Interface edits in an antibody Fv designed against a DUF302 protein

The target was a DUF302 domain-containing protein from Cytophagales.

Target sequence: MTFYSRKLKMPFEEVLNKVIQNLTQQGFTVIHMLDLRDIFQNRPGVELRNYKILGVYNPGLAYRAITLAPHIGIMLPCNVVIQESENGEVDISAINPLETIAPDQQTPALEDIAQETGIRLRASVDFIARASRQPGLAGSTIP

Starting Fv, with heavy (HC) and light (LC) chains each numbered sequentially: VH: DVQLQESGPSLVKPSQTLSLTCSVTGDSVKNIEWSWIRKFPGNRLEYMGYVDFGGEPVYNPSLKSRISITRDTSKNQYYLDLNSVTTEDTATYYCANYMLSYWGQGTLVTVSA VL: DIVLTQSPATLSVTPGNSVSLSCRASQSVEIILHWYQQKSHESPRLLIKAADIRASGIPSRFSGSGSGTDFTLSINSVETEDFGMYFCQQHQQEPLTFGGGTKLEIK

The predicted pose of the binder on its target:
Amino acid sequence: MTFYSRKLKMPFEEVLNKVIQNLTQQGFTVIHMLDLRDIFQNRPGVELRNYKILGVYNPGLAYRAITLAPHIGIMLPCNVVIQESENGEVDISAINPLETIAPDQQTPALEDIAQETGIRLRASVDFIARASRQPGLAGSTIP
Amino acid sequence: DVQLQESGPSLVKPSQTLSLTCSVTGDSVKNIEWSWIRKFPGNRLEYMGYVDFGGEPVYNPSLKSRISITRDTSKNQYYLDLNSVTTEDTATYYCANYMLSYWGQGTLVTVSA
Amino acid sequence: DIVLTQSPATLSVTPGNSVSLSCRASQSVEIILHWYQQKSHESPRLLIKAADIRASGIPSRFSGSGSGTDFTLSINSVETEDFGMYFCQQHQQEPLTFGGGTKLEIK
Repeated sequence: MTFYSRKLKMPFEEVLNKVIQNLTQQGFTVIHMLDLRDIFQNRPGVELRNYKILGVYNPGLAYRAITLAPHIGIMLPCNVVIQESENGEVDISAINPLETIAPDQQTPALEDIAQETGIRLRASVDFIARASRQPGLAGSTIP
Repeated sequence: DVQLQESGPSLVKPSQTLSLTCSVTGDSVKNIEWSWIRKFPGNRLEYMGYVDFGGEPVYNPSLKSRISITRDTSKNQYYLDLNSVTTEDTATYYCANYMLSYWGQGTLVTVSA
Repeated sequence: DIVLTQSPATLSVTPGNSVSLSCRASQSVEIILHWYQQKSHESPRLLIKAADIRASGIPSRFSGSGSGTDFTLSINSVETEDFGMYFCQQHQQEPLTFGGGTKLEIK
């Protein structure tokens, strides 16, 4: 699976804020956000739905990856896409880092890093939808 | 492909230190974060702790006063020391990566007088 | 510590029938719950990672579902090679913890 994806019936800005909150809770830093609708707004004949790309990374996992594979920075940061879809839904998708390692660069150490990164990215995306179906667990901090 | 093999004594007397070695092949021990897990009679599994990428241990608090996990990059090995053992420490001990996706075969250690 | 409670403790099944094994967490582990199989005299084998992703080489008759505190491992059309112990394990919070296990045995 190249990426993880979820659709939510929730306002776009609310989804964006919750995704950033969940990413932070999973140890990621959001280092940039590309607003593609804004980038395209002055182009004649071009319309784009609300479409944002977040660049994220986990500092500890990134340090390990760069130490082991000097050129891995081409694959950093990991992208998380938030976009409007039809019927008032918002689509959230995140890269599966394990699928992005070239076969000739695969090592057990890099696979461990990619698996941990991928699980935490997926939790950041999937939990929003799952928490809204489980009252009392939506973003809750259970002591 | 990484392979893990536990080694050490199968019998330890109460109050002694249980010392095990995990020999790693297929990658350098310094590149991966490494765990120890044990399975008691009755099939209960307990995560004991790991050594992180920088060589610093992280322990299960239930064992913190008795456990030491270390590594030796020159021998490509990492180690478990469990102090002051009792018969309740009788278990099969496993080495594994931190993600718990690959494991050694396990070694049974019996603590008995 | 996050306690994982597996039920039933023992599940007897005739080969060819389907079963579901339950794992309940004492607090949310989101989706960061894994399932392991352990046969006699073998090491644990990863079956399902992150609630519902089959590990490499795992037959499609195994599937996982759930999130938060409630998780299920399903085995569709149990085969004789499937008998043994099944454990859930959470990786959301240290210390990492395992469930008490479900023994799957022939009826």

All structures and outcomes below were predicted by computation, and none was measured in an assay.

Candidate 1 carried HC Y102E + LC I32Q and, computationally, bound far less favorably than the starting design, which was the initial template. LC I32, in CDR-L1, had rested against target I119 and A123, whereas HC Y102, in CDR-H3, had only grazed target P108 and D112. The variant could not be placed reliably. A polar amide on a hydrophobic patch and a new carboxylate near target D112 were both plausible liabilities. Neither edit was kept.

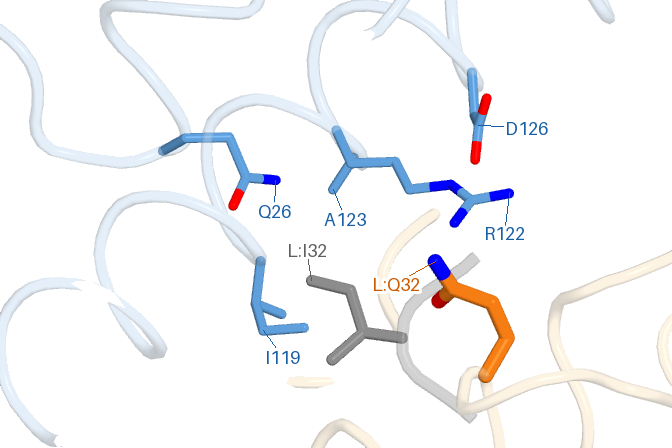
LC I32Q beside target I119 and A123, with the old side chain in gray, the new one in orange and target residues in blue. Each close-up shows one of several predicted models, with close polar atoms joined by dashes; a bond that most other predictions lack is treated as absent in the text.

Candidate 2, the HC W34L + LC I53E variant, was expected to bind more tightly than the template. In CDR-L2, LC I53 had simply lain against target R122, while the glutamate formed a salt bridge with it. HC position 34, in CDR-H1, made no consistent contact in either form. The pose also shifted: HC N31 left target L68 for T107 and formed a main-chain hydrogen bond with target A109, and HC Y98 settled against target D112. Charge pairing offered the simplest explanation, although the smaller HC L34 may have helped the Fv reposition. This candidate became the template.

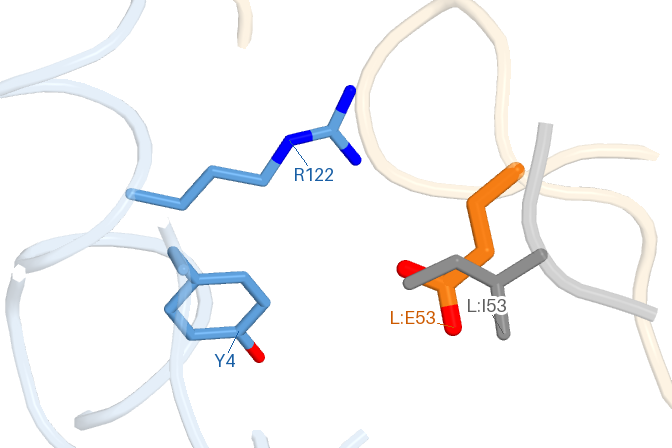
LC I53E with target Y4 and R122.

When HC N97L + LC D52Y was applied in candidate 3, predicted binding weakened. HC N97, in CDR-H3, had donated a hydrogen bond to target D112, which a leucine side chain cannot do. LC D52, in CDR-L2, had formed salt bridges with target R122 and R130. The tyrosine instead leaned on target R122 and hydrogen-bonded to target R6 and D126, apparently too little to repay the combined losses. The template was retained.

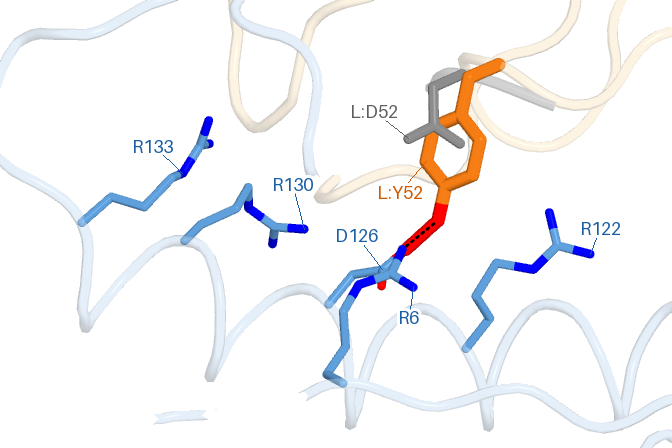
LC D52Y among target R6, R122, D126 and R130.

Candidate 4 changed the binder by HC E33M + LC L96R, and what followed was an enhancement of modelled binding. HC E33, in CDR-H1, gave up a salt bridge with target R64, and the flexible, nonpolar methionine packed against target R64 and I113. HC F53 and HC M99 gained contact with target A109 and Q115, respectively, and HC Y98 gained a backbone hydrogen bond to target D112. LC position 96, in CDR-L3, had no stable target contact before or after. The contacts thus pointed to the methionine, though an indirect contribution from the arginine remained possible. Both edits entered the template.

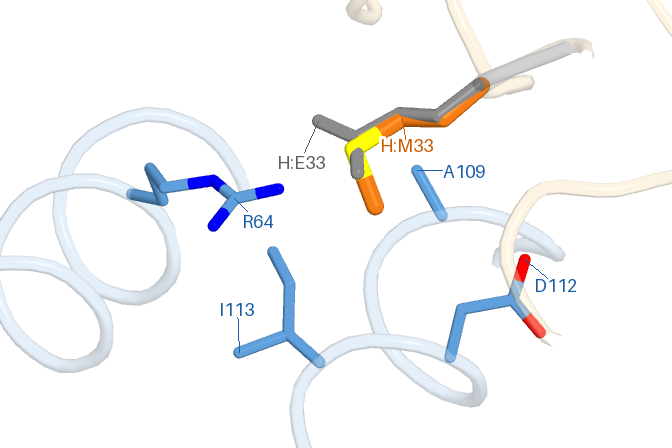
HC E33M with target R64, A109, D112 and I113.

In candidate 5, HC Y98T + LC A50F seemed to diminish predicted affinity sharply. HC Y98, in CDR-H3, had lain across target D112 and E116 and hydrogen-bonded to both. LC A50, in CDR-L2, had sat against target I119, with its backbone bonded to target R122. No dependable pose emerged, but threonine was probably too short to replace the tyrosine, and phenylalanine may have been too bulky for the alanine's place. The edits were discarded.

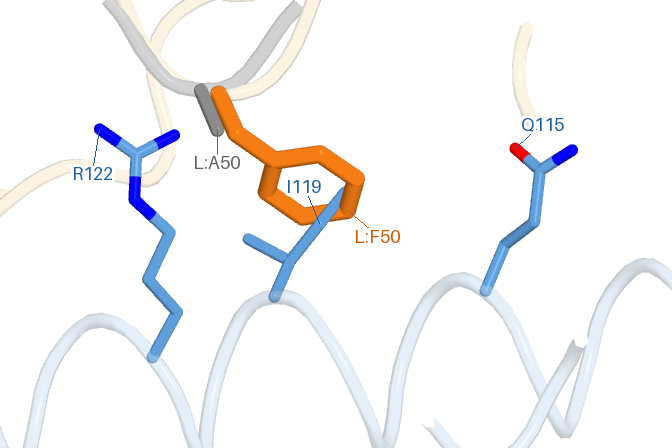
LC A50F, superimposed on the template's pose, with target Q115, I119 and R122.

Candidate 6, carrying HC N31I + LC H91E, was computed to bind much less favorably than the template. HC N31, in CDR-H1, had engaged target T107 and A109, and the backbone of LC H91, in CDR-L3, had hydrogen-bonded to target R120. The variant's placement was uncertain, so the cause was too. A branched isoleucine could have disturbed its loop, or the glutamate could have been repelled by nearby target E116. The template stood.

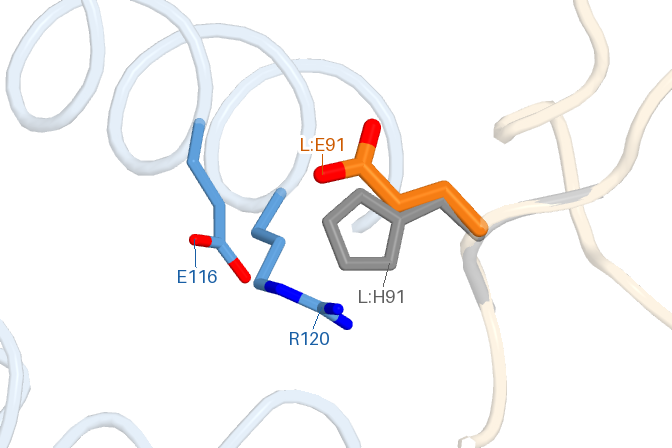
LC H91E, superimposed on the template's pose, with target E116 and R120.

Candidate 7, the HC M33T + LC I31Y variant, was expected to bind far less tightly than the template. HC M33 had reached target R64 and I113, and LC I31, in CDR-L1, had fitted against target R122 and A123. New contacts could not be assigned with confidence. Shortening the first side chain may have left a gap, while enlarging the second may have crowded the target helix. Neither edit was carried forward.

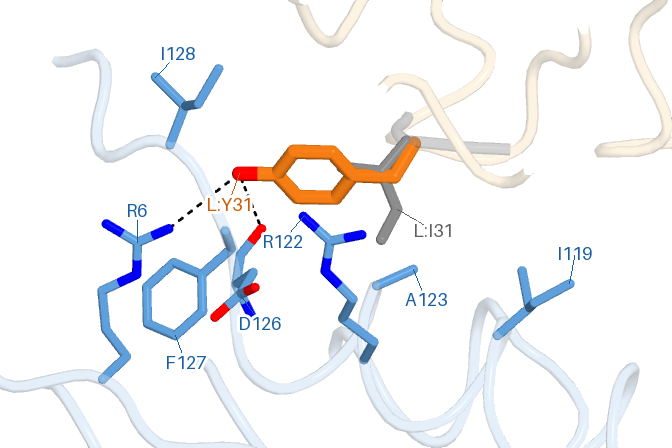
LC I31Y with target R122, A123, D126 and F127.

With HC Y102L + LC I31L applied in candidate 8, modelled binding weakened. HC position 102 lost its marginal contact with target P108. LC L31 stayed on target A123 but exchanged target R122 for D126 and R130, suggesting that side-chain shape mattered here even when hydrophobicity was conserved. A new salt bridge between HC D52 and target R64 did not rescue the pair, and the template was unchanged.

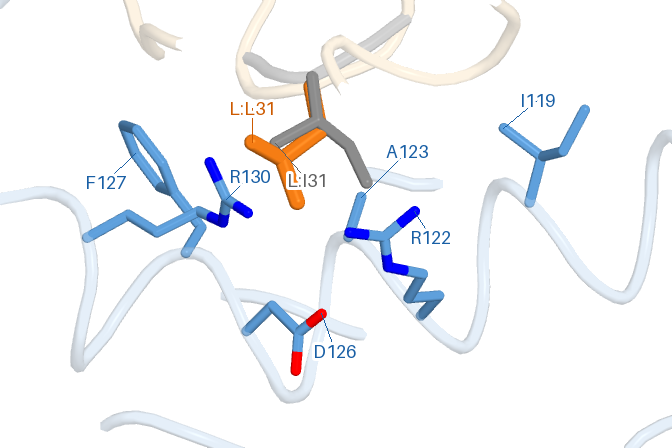
LC I31L with target R122, A123, D126 and R130.

Candidate 9 changed the binder by HC F53Y + LC Q92N, with essentially no net effect on predicted binding. In CDR-H2, HC Y53 preserved the phenylalanine's packing against target R64, T67, L68 and A109, and added hydrogen bonds to target T67 and the backbone of target R64. In CDR-L3, LC N92 preserved the glutamine's hydrogen bonds to target Q26 and, through the backbone, target R120. HC M99 lost contact with target Q115. The added bonds may only have offset that loss or the cost of removing water from the hydroxyl. The edits were not adopted.

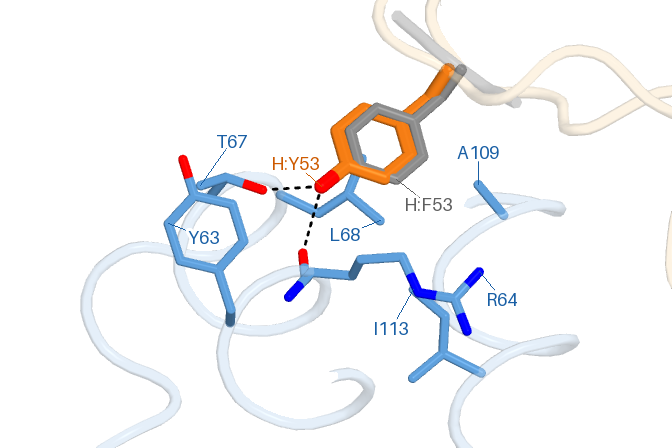
HC F53Y with target R64, T67, L68 and A109.

In candidate 10, HC F53P + HC G55L seemed to enhance predicted affinity. Both edits lay in CDR-H2. The proline kept only the contact with target L68, while the leucine, replacing a glycine that had no steady contact, covered target Y63, R64 and T67. Other residues closed around target R64: HC Y50 packed against it, HC D52 formed a salt bridge and HC Y98 added a hydrogen bond. Removing the aromatic ring and stiffening the loop may have permitted this arrangement. The candidate became the template.

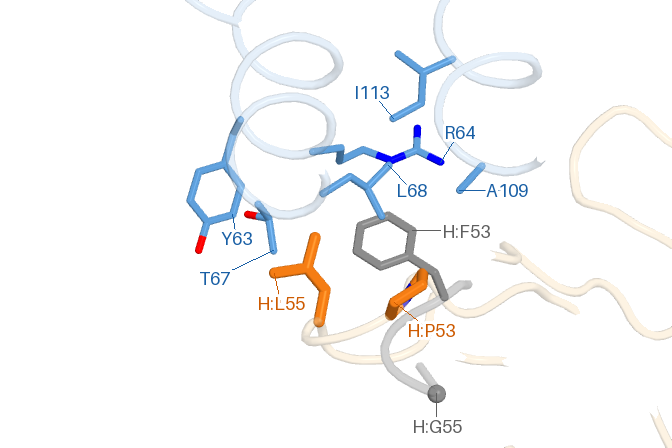
HC F53P + HC G55L with target Y63, R64, T67 and L68.

Computationally, candidate 11, carrying HC Y98F + LC I31S, bound less favorably than the template. HC F98 retained the ring packing and the backbone bond to target D112 but, lacking a hydroxyl, lost the hydrogen bonds to target R64 and E116. The small LC S31 merely brushed target A123 and R130, and LC A50 lost its backbone bond to target R122. Either the missing hydroxyl or the thinner packing could have accounted for the decline. Both edits were dropped.

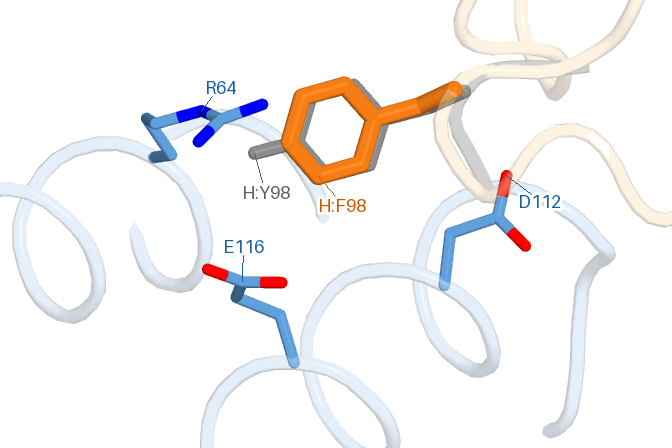
HC Y98F with target R64, D112 and E116.

Candidate 12, the HC N97L + LC Q92N variant, was expected to bind much less tightly than the template. The leucine again forfeited the hydrogen bond to target D112. LC N92 held target Q26 but this time lost the backbone bond to target R120. Although LC H91 gained a hydrogen bond to target E116, HC Y50 and HC L55 came away from target R64 and T67, respectively, and HC Y98 no longer hydrogen-bonded to target R64. Given candidates 3 and 9, HC N97L was the likelier cause, but it was never tested alone. The template was kept.

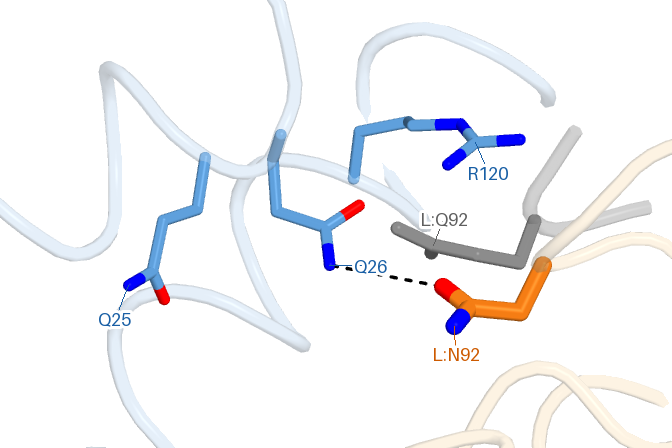
LC Q92N with target Q25, Q26 and R120.

When HC L55G + LC E30S was applied in candidate 13, predicted binding persisted about unchanged. The restored glycine gave up the packing on target Y63, R64 and T67, and LC S30, in CDR-L1, lost the glutamate's hydrogen bond to target Q26. Target R64 lost its salt bridge with HC D52 but gained a hydrogen bond from HC Y50 and contact with HC P53, which may have compensated. The result suggested that the gain in candidate 10 had not rested on the leucine alone. The template was not replaced.

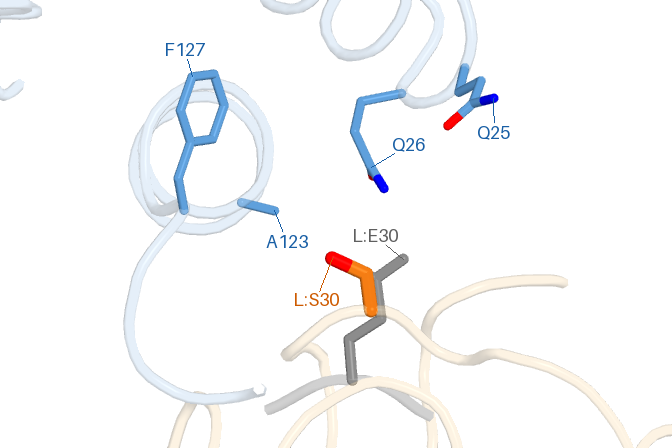
LC E30S with target Q26, A123 and F127.

Candidate 14 changed the binder by HC N31W + HC Y98N, and a large impairment of modelled binding followed. HC W31 maintained the interactions with target T107 and A109 and also reached target L68. HC N98 kept only the backbone bond to target D112, losing the tyrosine's packing and its hydrogen bonds to target R64 and E116. Loss of the tyrosine was therefore the more probable cause. The edits were rejected.

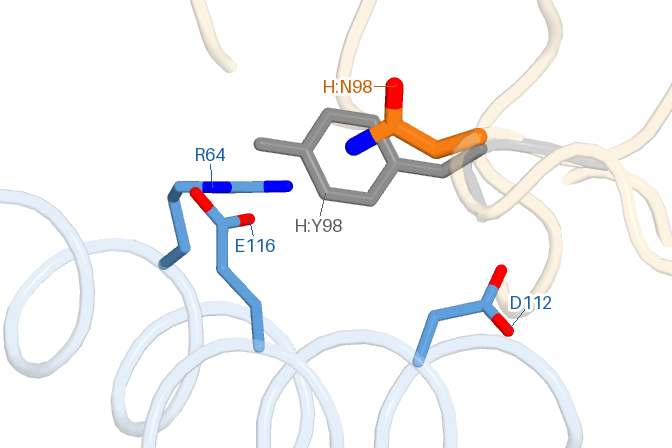
HC Y98N with target R64, D112 and E116.

The best design overall was candidate 10, which was predicted to bind far better than the starting Fv. It carried HC E33M + HC W34L + HC F53P + HC G55L + LC I53E + LC L96R.

Final sequence: VH: DVQLQESGPSLVKPSQTLSLTCSVTGDSVKNIMLSWIRKFPGNRLEYMGYVDPGLEPVYNPSLKSRISITRDTSKNQYYLDLNSVTTEDTATYYCANYMLSYWGQGTLVTVSA VL: DIVLTQSPATLSVTPGNSVSLSCRASQSVEIILHWYQQKSHESPRLLIKAADERASGIPSRFSGSGSGTDFTLSINSVETEDFGMYFCQQHQQEPRTFGGGTKLEIK

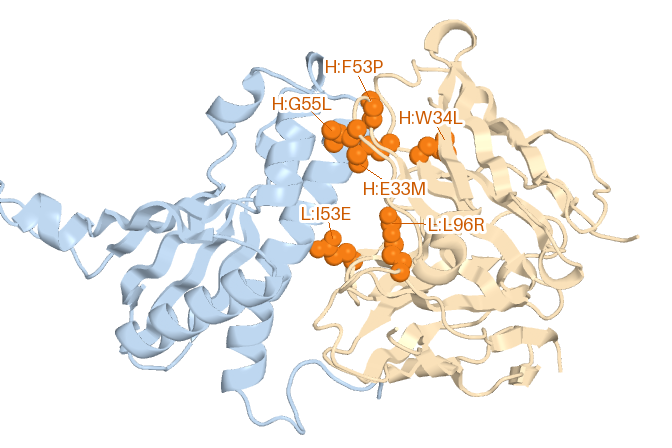
The final complex, with the target in pale blue, the binder in pale orange and side chains that differ from the start as orange spheres.

Taken together, and allowing for the edits having come in pairs, the predictions favored a CDR-H3 with a hydrogen-bond donor at HC 97 for target D112 and a tyrosine at HC 98 spanning target R64, D112 and E116. Nearby they favored a long nonpolar side chain at HC 33, against target A109 and I113, and a compact proline at HC 53 within a loop gathered around target R64. On the light chain they favored isoleucines at LC 31 and LC 32 and a small residue at LC 50 along the target helix from I119 to A123, with acidic residues at LC 52 and LC 53 for target R122. HC 55 and LC 30 appeared more tolerant. The predictions disfavored designs that made HC 97 nonpolar, trimmed HC Y98, removed the charge at LC 52, or put polar or bulky aromatic side chains against the hydrophobic patch at target I119 and A123.